Designing a minibinder against a DUF2620 domain-containing protein

How does a binder grip a surface that offers so few large side chains to hold? This site on a DUF2620 domain-containing protein from the Terrabacteria group is rich in glycine and alanine, with methionine and isoleucine supplying nonpolar bulk and charges of both signs nearby. The binding outcomes discussed here, like the structures, come from computation and rest on no measurement.

The target sequence: MNETRSIRVVAAGVDAPTMARIAQDAGGGRVEAAALGDMQGARLVKKGQADYYIGTCWSGGGGALAAATAILGAKQVGIVGTPGMVVTEERVRTMVGEGRIAFGFAYEQTTTAIPLIIKEILAHRDAQEGRAGDR

The starting minibinder, 79 residues long: SNKVNLEEFEPEELARFGKAFAEEYKENGEKGMINLVRELFGEFIAERLRENGVEAFLELVKNYKDPEDLKKAMIEFFQ

Co-folded model of the target and the binder:
């Protein structure tokens, strides 16, 4: 059942269409990604109509991060990178494991952060499906 | 569309936006704050902010008693 349902990701911020393409490509057919406005995207996630939100920040303002934080609440948001903080697989894994569903990073980190976020989201789903089936 | 309906937000959401706008002002000044408001709430509300005054809005955010009062005040401010 869950194997046939794509994970739905909303991309917002600077160059959101490219971000959505990167997320979808990284998903290998398991992720549907769309570029939406900051507020529209955050509201879809709040309503459960999208599963995750990725947003660029620090390239002209914090709109994507501000929208996600305001709509979803700070506990749902993870800053995986900034201009002064490199993105790491461990940080992404920790935040995904904590149940965070919105992720912020600098525009310059798009090609590094998005594939890591998608990888960890998919790994998290796979681990949950294994635990539910066996344990 | 460039018209956001503030009535559709929960009071707590608007309070968090108000704090984000105030923080943006501290970091990037009036121009930065107006740009963030434009990005999130659209051109109409950003122009209303500029017309009615950034300082008046900041005092509103600084002095609210609870989120519901702030929501009502923000809606009136941006009319």
């Amino acid at each position: 059942m869950n194997e046939t349902r794509s994970i739905r990701v909303v991309a917002a911020g600077v160059d959101a269409p490219t971000m959505a393409r990167i997320a979808q490509d990284a998903g290998g057919g398991r992720v549907e990604a769309a570029a939406l406005g900051d507020m529209q995207g955050a509201r879809l996630v709040k309503k459960g109509q999208a599963d995750y939100y990725i947003g660029t920040c620090w390239s002209g303002g914090g709109g994507a991060l501000a929208a996600a934080t305001a709509i979803l609440g700070a506990k749902q948001v993870g800053i995986v990178g900034t201009p002064g903080m490199v993105v790491t697989e461990e940080r992404v894994r920790t935040m995904v494991g904590e149940g965070r569903i919105a992720f912020g990073f600098a525009y310059e980190q798009t090609t590094t952060a998005i594939p890591l976020i998608i990888k960890e989201i998919l790994a998290h789903r796979d681990a949950q499906e294994g635990r539910a089936g066996d344990r | 569309s460039n018209k956001v309906n503030l009535e559709e937000f929960e009071p707590e959401e608007l309070a968090r936006f108000g704090k984000a706008f105030a923080e943006e002002y501290k970091e990037n000044g009036e121009k930065g704050m107006i740009n963030l408001v434009r990005e999130l709430f659209g051109e109409f509300i950003a122009e209303r902010l500029r017309e009615n005054g950034v300082e008046a809005f900041l005092e509103l955010v600084k002095n609210y008693k609870d989120p519901e009062d702030l929501k009502k005040a923000m809606i009136e401010f941006f009319q």

At the start, the binder's Phe9, Phe17 and Phe41 gather around the target's Met39. The binder's first helix meets target Ala70 and Ala67, while its second passes target Gly63 and Asp38. Each variant is made from the best design so far, called the reference, and is compared with it.

1. What happens when L36V and L40T shorten two leucines in the binder's second helix? The pair is expected to reduce affinity and is dropped. In the reference, Leu40 rests against target Gly63, and Leu36 grazes target Gly62 and Gly63. The variant cannot be placed reliably on the target. Shorter, beta-branched residues may reach this surface less well or weaken the helix, but neither substitution is tested alone.

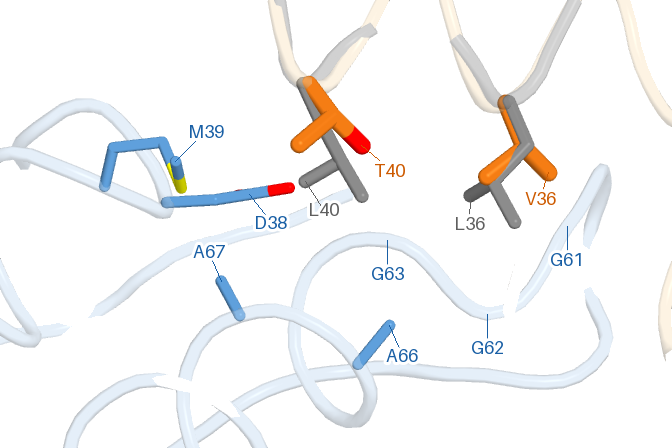
L40T and L36V are overlaid on the earlier design's pose near target Asp38, Met39 and Gly63, with old side chains gray, new ones orange and target residues blue. These views use one predicted model apiece and draw its polar contacts as dashes; a bond that most other predictions lack is treated as absent in the text.

2. How does the binder fare with E13D in its first helix and L36Y in its second? By the model it is less likely to bind, so the starting design remains the reference. Binder Glu13 forms salt bridges with target Arg43 and Lys46 and lies against target Ile71. Aspartate keeps the charge with less reach, while tyrosine adds bulk near the target's glycines. Either could be responsible, since the variant has no dependable pose to inspect.

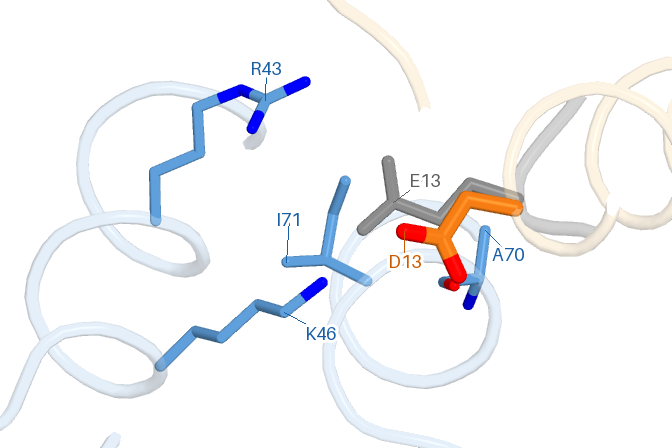
E13D is overlaid on the earlier design's pose beside target Arg43, Lys46, Ala70 and Ile71.

3. What should we expect from K3D and E8D in the binder's opening loop, together with E27V in the first helix? The result is a predicted gain, and all three enter the reference. Binder positions 3 and 27 make no lasting contact before or after, and position 8 only brushes target Arg43 with either side chain. Binder Glu39 even loses its packing against target Gly63. The contacts do not explain this gain.

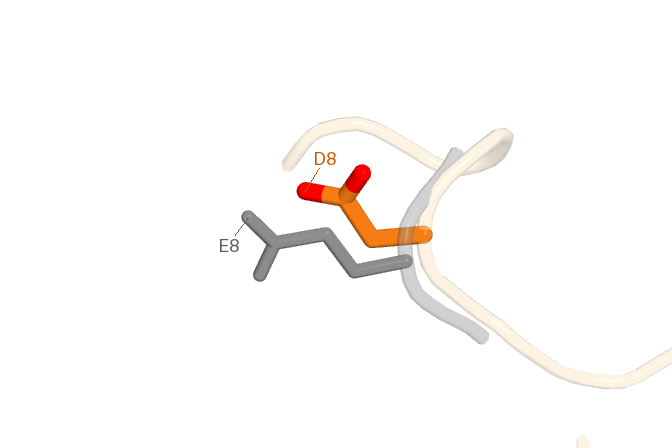
E8D is shown in close-up, with no target residue near enough to be drawn.

4. What does F17L, exchanging one nonpolar side chain for another in the first helix, do? The modelled interface deteriorates, and Phe17 stays. Its ring spans target Met39, Ala67, Ala70 and Ile71, whereas leucine reaches only Met39 and Ala70. Binder Leu40 gains contact with target Met39, but binder Phe41 loses it. A broad ring seems to cover these small target side chains better than leucine can.

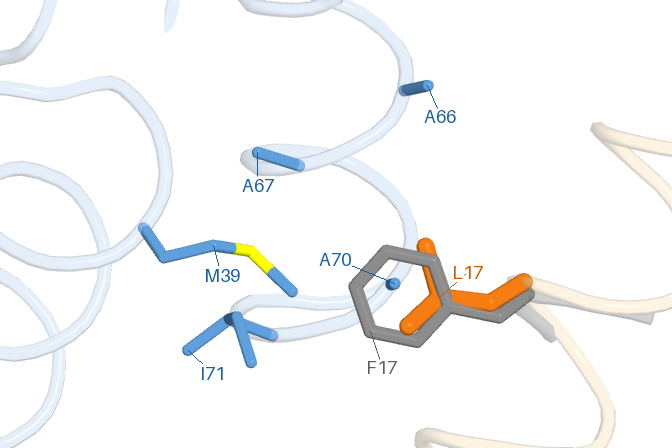
F17L is shown with target Met39, Ala66, Ala67, Ala70 and Ile71.

5. Where does R16V in the first helix, combined with E39D and F41M in the second, leave us? With a large predicted loss, and the same reference. Binder Arg16 hydrogen-bonds to the backbone of target Thr69 and Ala70, which a valine side chain cannot do. Aspartate at binder position 39 retains a negative charge that faces target Asp38 in the reference, and methionine replaces a ring that meets target Met39. The variant's placement is uncertain, and the cost cannot be divided among its substitutions.

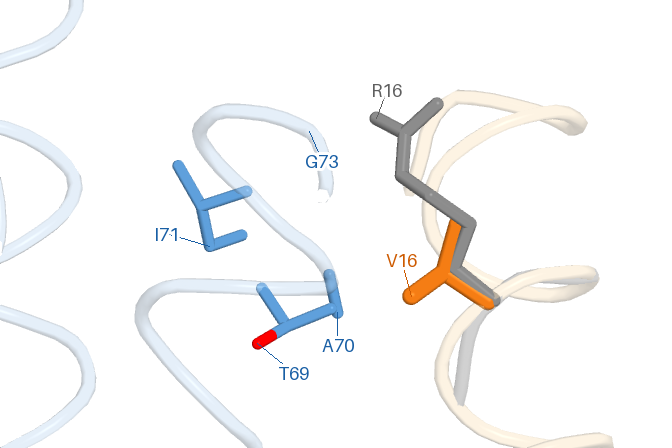
R16V is overlaid on the earlier design's pose near target Thr69, Ala70, Ile71 and Gly73.

6. What about N28R in the first helix and V54P in the fourth? Together they are expected to enhance affinity, and both are carried forward. Binder Arg28 makes glancing contact with target Trp58, where asparagine made no steady contact, and binder position 54 stays out of the interface. So faint a contact explains little. Proline restricts the backbone and might affect the binder's own shape, but that is conjecture.

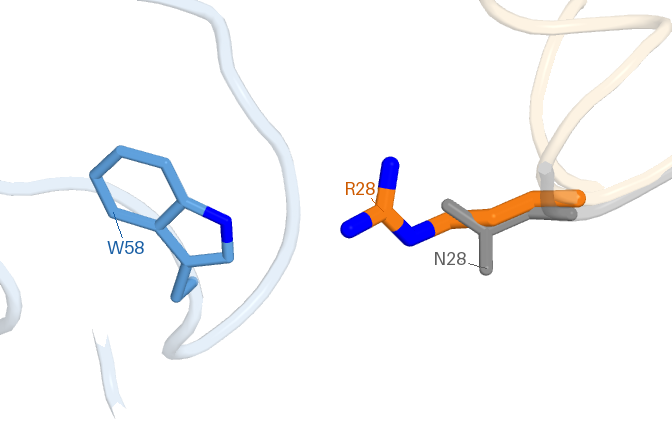
N28R is shown with target Trp58.

7. How does the second helix respond to F41I alone? The model makes this variant far less likely to bind, and it is set aside. Binder Phe41 lies against target Met39, and with isoleucine no convincing bound arrangement emerges. Because this substitution stands alone, we can infer that being nonpolar is not enough here. The reach and flat face of phenylalanine probably matter, as aromatic rings often pair well with methionine.

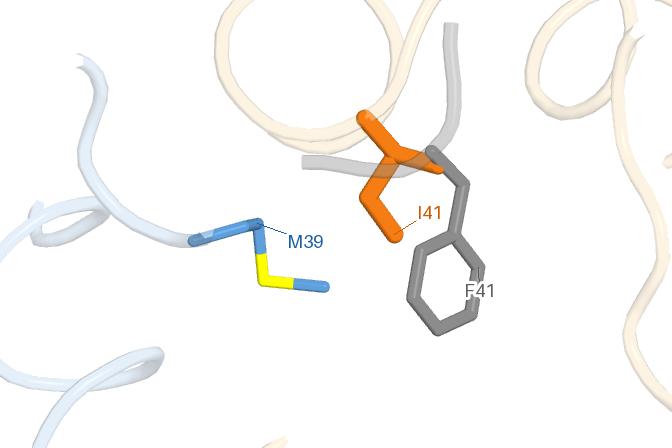
F41I is overlaid on the earlier design's pose next to target Met39.

8. What if F9E removes a ring from the opening loop while L40F adds one to the second helix? This is a predicted loss, and neither is kept. Binder Glu9 forms a salt bridge with target Arg43 but gives up the packing of Phe9 against target Met39, Arg43 and Ile71. Binder Phe40 extends beyond target Gly63 to Met39, Ala66 and Ala67. Meanwhile, binder Phe17 loses target Ala67 and binder Phe41 loses target Met39, so the new ring may be competing with its neighbours for the same surface.

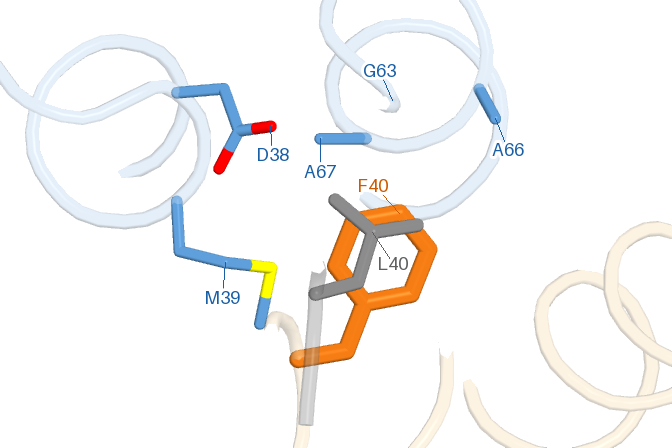
L40F is shown with target Asp38, Met39, Gly63, Ala66 and Ala67.

9. What follows from A20I, which enlarges a side chain on the first helix? The modelled interface improves, and this variant becomes the reference. Binder Ala20 scarcely reaches target Ala66, whereas isoleucine settles against target Ala66, Thr69 and Ala70. The credit belongs to this one substitution. It probably fills spare room above short target side chains, burying nonpolar surface without displacing other contacts.

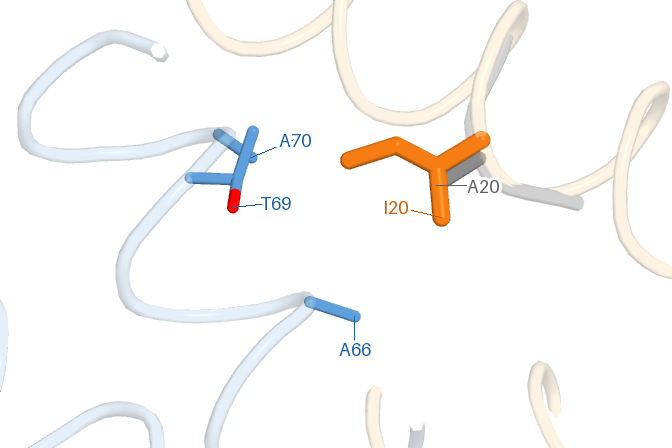
A20I is shown with target Ala66, Thr69 and Ala70.

10. How do two polar replacements, F9E in the loop and F41S in the second helix, perform? They are expected to reduce affinity sharply, so both phenylalanines remain. In the reference, both rings touch target Met39, and Phe9 also meets target Arg43 and Ile71. The variant has no trustworthy pose. Stripping nonpolar cover from the methionine is a plausible cause, in keeping with the earlier variants at these positions.

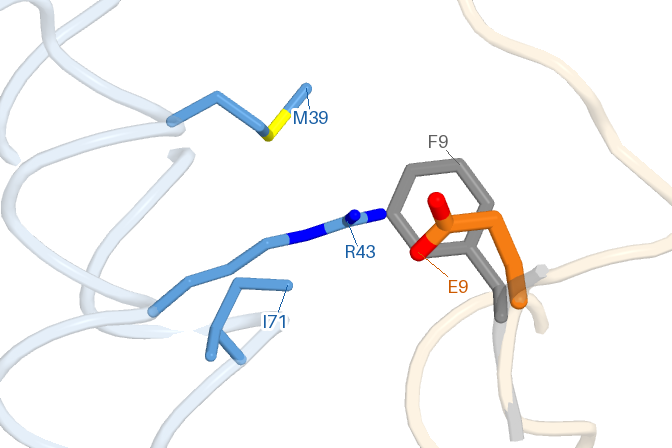
F9E is overlaid on the earlier design's pose near target Met39, Arg43 and Ile71.

11. What is the effect of E13H by itself in the first helix? A large predicted loss follows, and the reference stands. There, binder Glu13 pairs with target Lys46 and leans on target Ile71, while the histidine variant cannot be positioned with any certainty. Histidine is mostly uncharged and differently shaped. Taken with the earlier variant containing E13D, this suggests that the position needs negative charge and perhaps glutamate's length too.

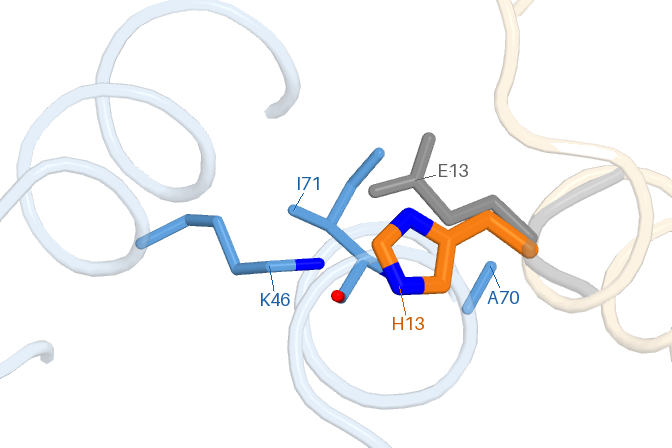
E13H is overlaid on the earlier design's pose beside target Lys46, Ala70 and Ile71.

12. What does the larger ring of F17W do in the first helix? The modelled interface deteriorates severely, and the substitution is rejected. The binder adopts a different pose, in which Trp17 only skims target Leu65 and Thr69. The contacts of Phe17 with target Met39, Ala67, Ala70 and Ile71 are gone. Since the smaller leucine also fares worse, this space appears closely matched to phenylalanine.

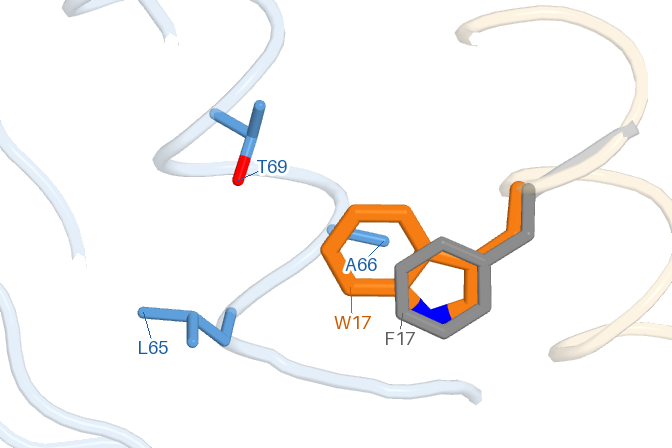
F17W is shown with the old binder overlaid on the variant's pose, near target Leu65, Ala66 and Thr69.

13. What comes of replacing two arginines in the first helix, through R16G and R28P? Binding becomes much less likely, by the model, and both arginines are retained. Glycine has no side chain to reproduce the hydrogen bonds of binder Arg16 or its packing against target Ala70 and Gly73. Binder Arg28 only brushes target Ser59 in the reference, but proline and glycine can both destabilize a helix. With no reliable pose for the variant, lost contacts and a disturbed fold both remain possible.

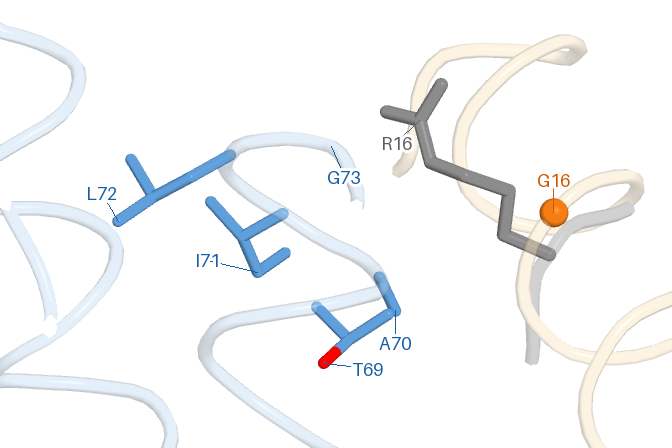
R16G is overlaid on the earlier design's pose near target Thr69, Ala70 and Gly73.

14. How does R16N in the first helix add up with E39K and F41Q in the second? The combination is expected to reduce affinity greatly and is discarded. Binder Lys39 turns a like-charge encounter with target Asp38 into a salt bridge. However, binder Asn16 holds only target Ala70, letting go of Thr69 and Gly73. Binder Gln41 fails to keep target Met39, and binder Phe17 loses target Ala67. These losses seem to outweigh any benefit from the charge pair.

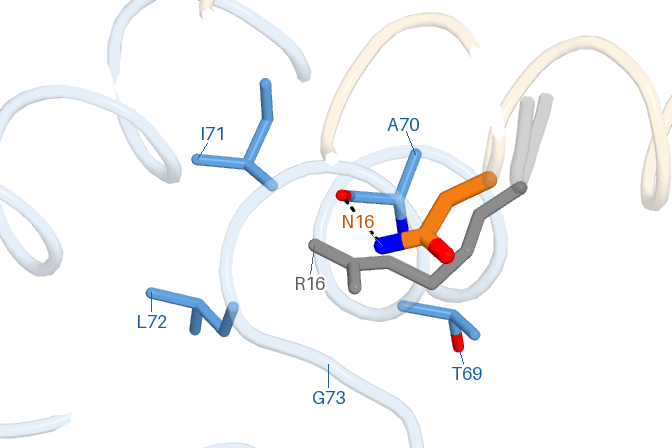
R16N is shown with target Thr69, Ala70, Ile71, Leu72 and Gly73.

15. What happens when F17L returns alongside R28E in the first helix and E39V in the second? The predicted loss is large, and the reference is unchanged. Binder Leu17 again misses target Ala67 and Ile71, and binder Glu28 has no steady partner. Valine removes the like charge near target Asp38 but hardly reaches it or target Gly63. Binder Ile20 also loses target Ala70, and binder Phe41 loses target Met39. Relieving repulsion apparently cannot make up for this thinner packing.

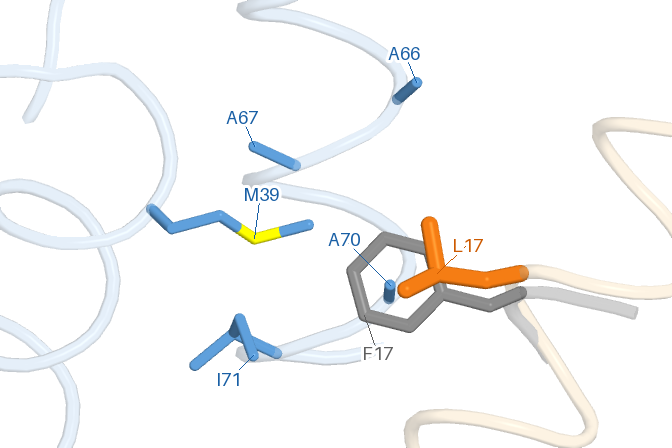
F17L is shown among target Met39, Ala66, Ala67, Ala70 and Ile71.

16. What do F9Y in the loop and E39R in the second helix bring? This variant is more likely to bind, by the model, and becomes the reference. Binder Tyr9 preserves the ring's contacts with target Met39, Arg43 and Ile71. Binder Arg39 still touches target Gly63 and now forms a salt bridge with target Asp38, although binder Arg16 loses its hydrogen bond to target Thr69. Turning repulsion into attraction is the likeliest explanation, but neither substitution is tested separately.

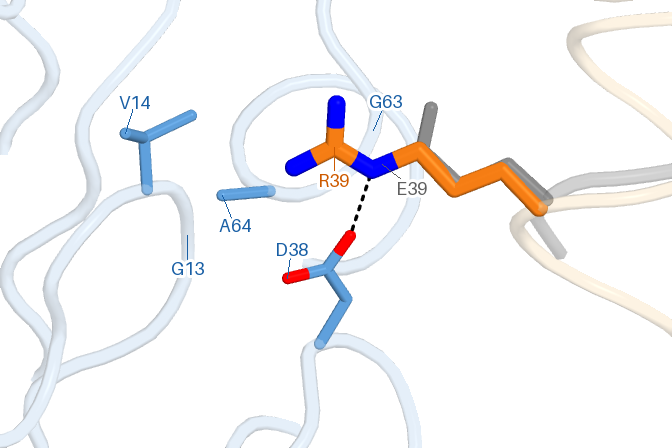
E39R is shown with target Gly13, Val14, Asp38, Gly63 and Ala64.

The best design overall is this last variant: SNDVNLEDYEPEELARFGKIFAEEYKVRGEKGMINLVRRLFGEFIAERLRENGPEAFLELVKNYKDPEDLKKAMIEFFQ

It carries K3D, E8D, F9Y, A20I, E27V, N28R, E39R and V54P, and shows a large predicted gain over the start. In its confidently modelled interface, the backbone of binder Asp8 also hydrogen-bonds to target Arg43, and binder Glu10 joins Glu13 in pairing with target Lys46.

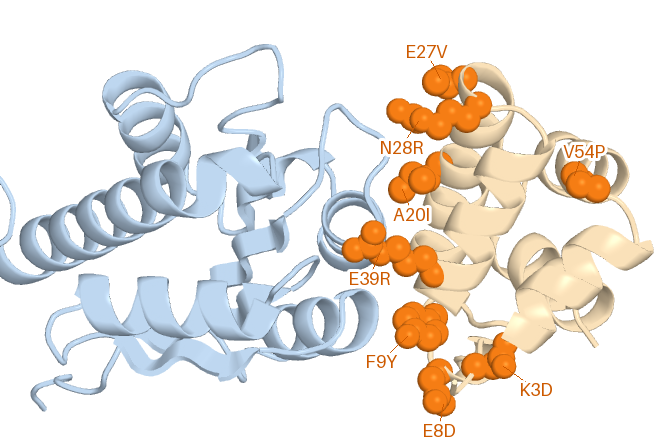
The whole final complex is shown with the target pale blue, the binder pale orange and the side chains that differ from the start as orange spheres.

What, then, does this target want from a binder? The predictions favor aromatic rings around target Met39: phenylalanine at binder positions 17 and 41, and phenylalanine or tyrosine at 9. They favor isoleucine at binder position 20 to cover target Ala66, Thr69 and Ala70, with leucine retained at 40 over target Gly63. Around this nonpolar centre, they favor glutamate at binder position 13 for target Lys46. On the weaker evidence of combined substitutions, they also favor arginine at 16 for the target backbone at Ala70, and arginine at 39 opposite target Asp38. They argue against making the aromatic positions polar, resizing binder Phe17, swapping binder Phe41 for isoleucine, or gaining a salt bridge at the expense of the packing around the target's methionine.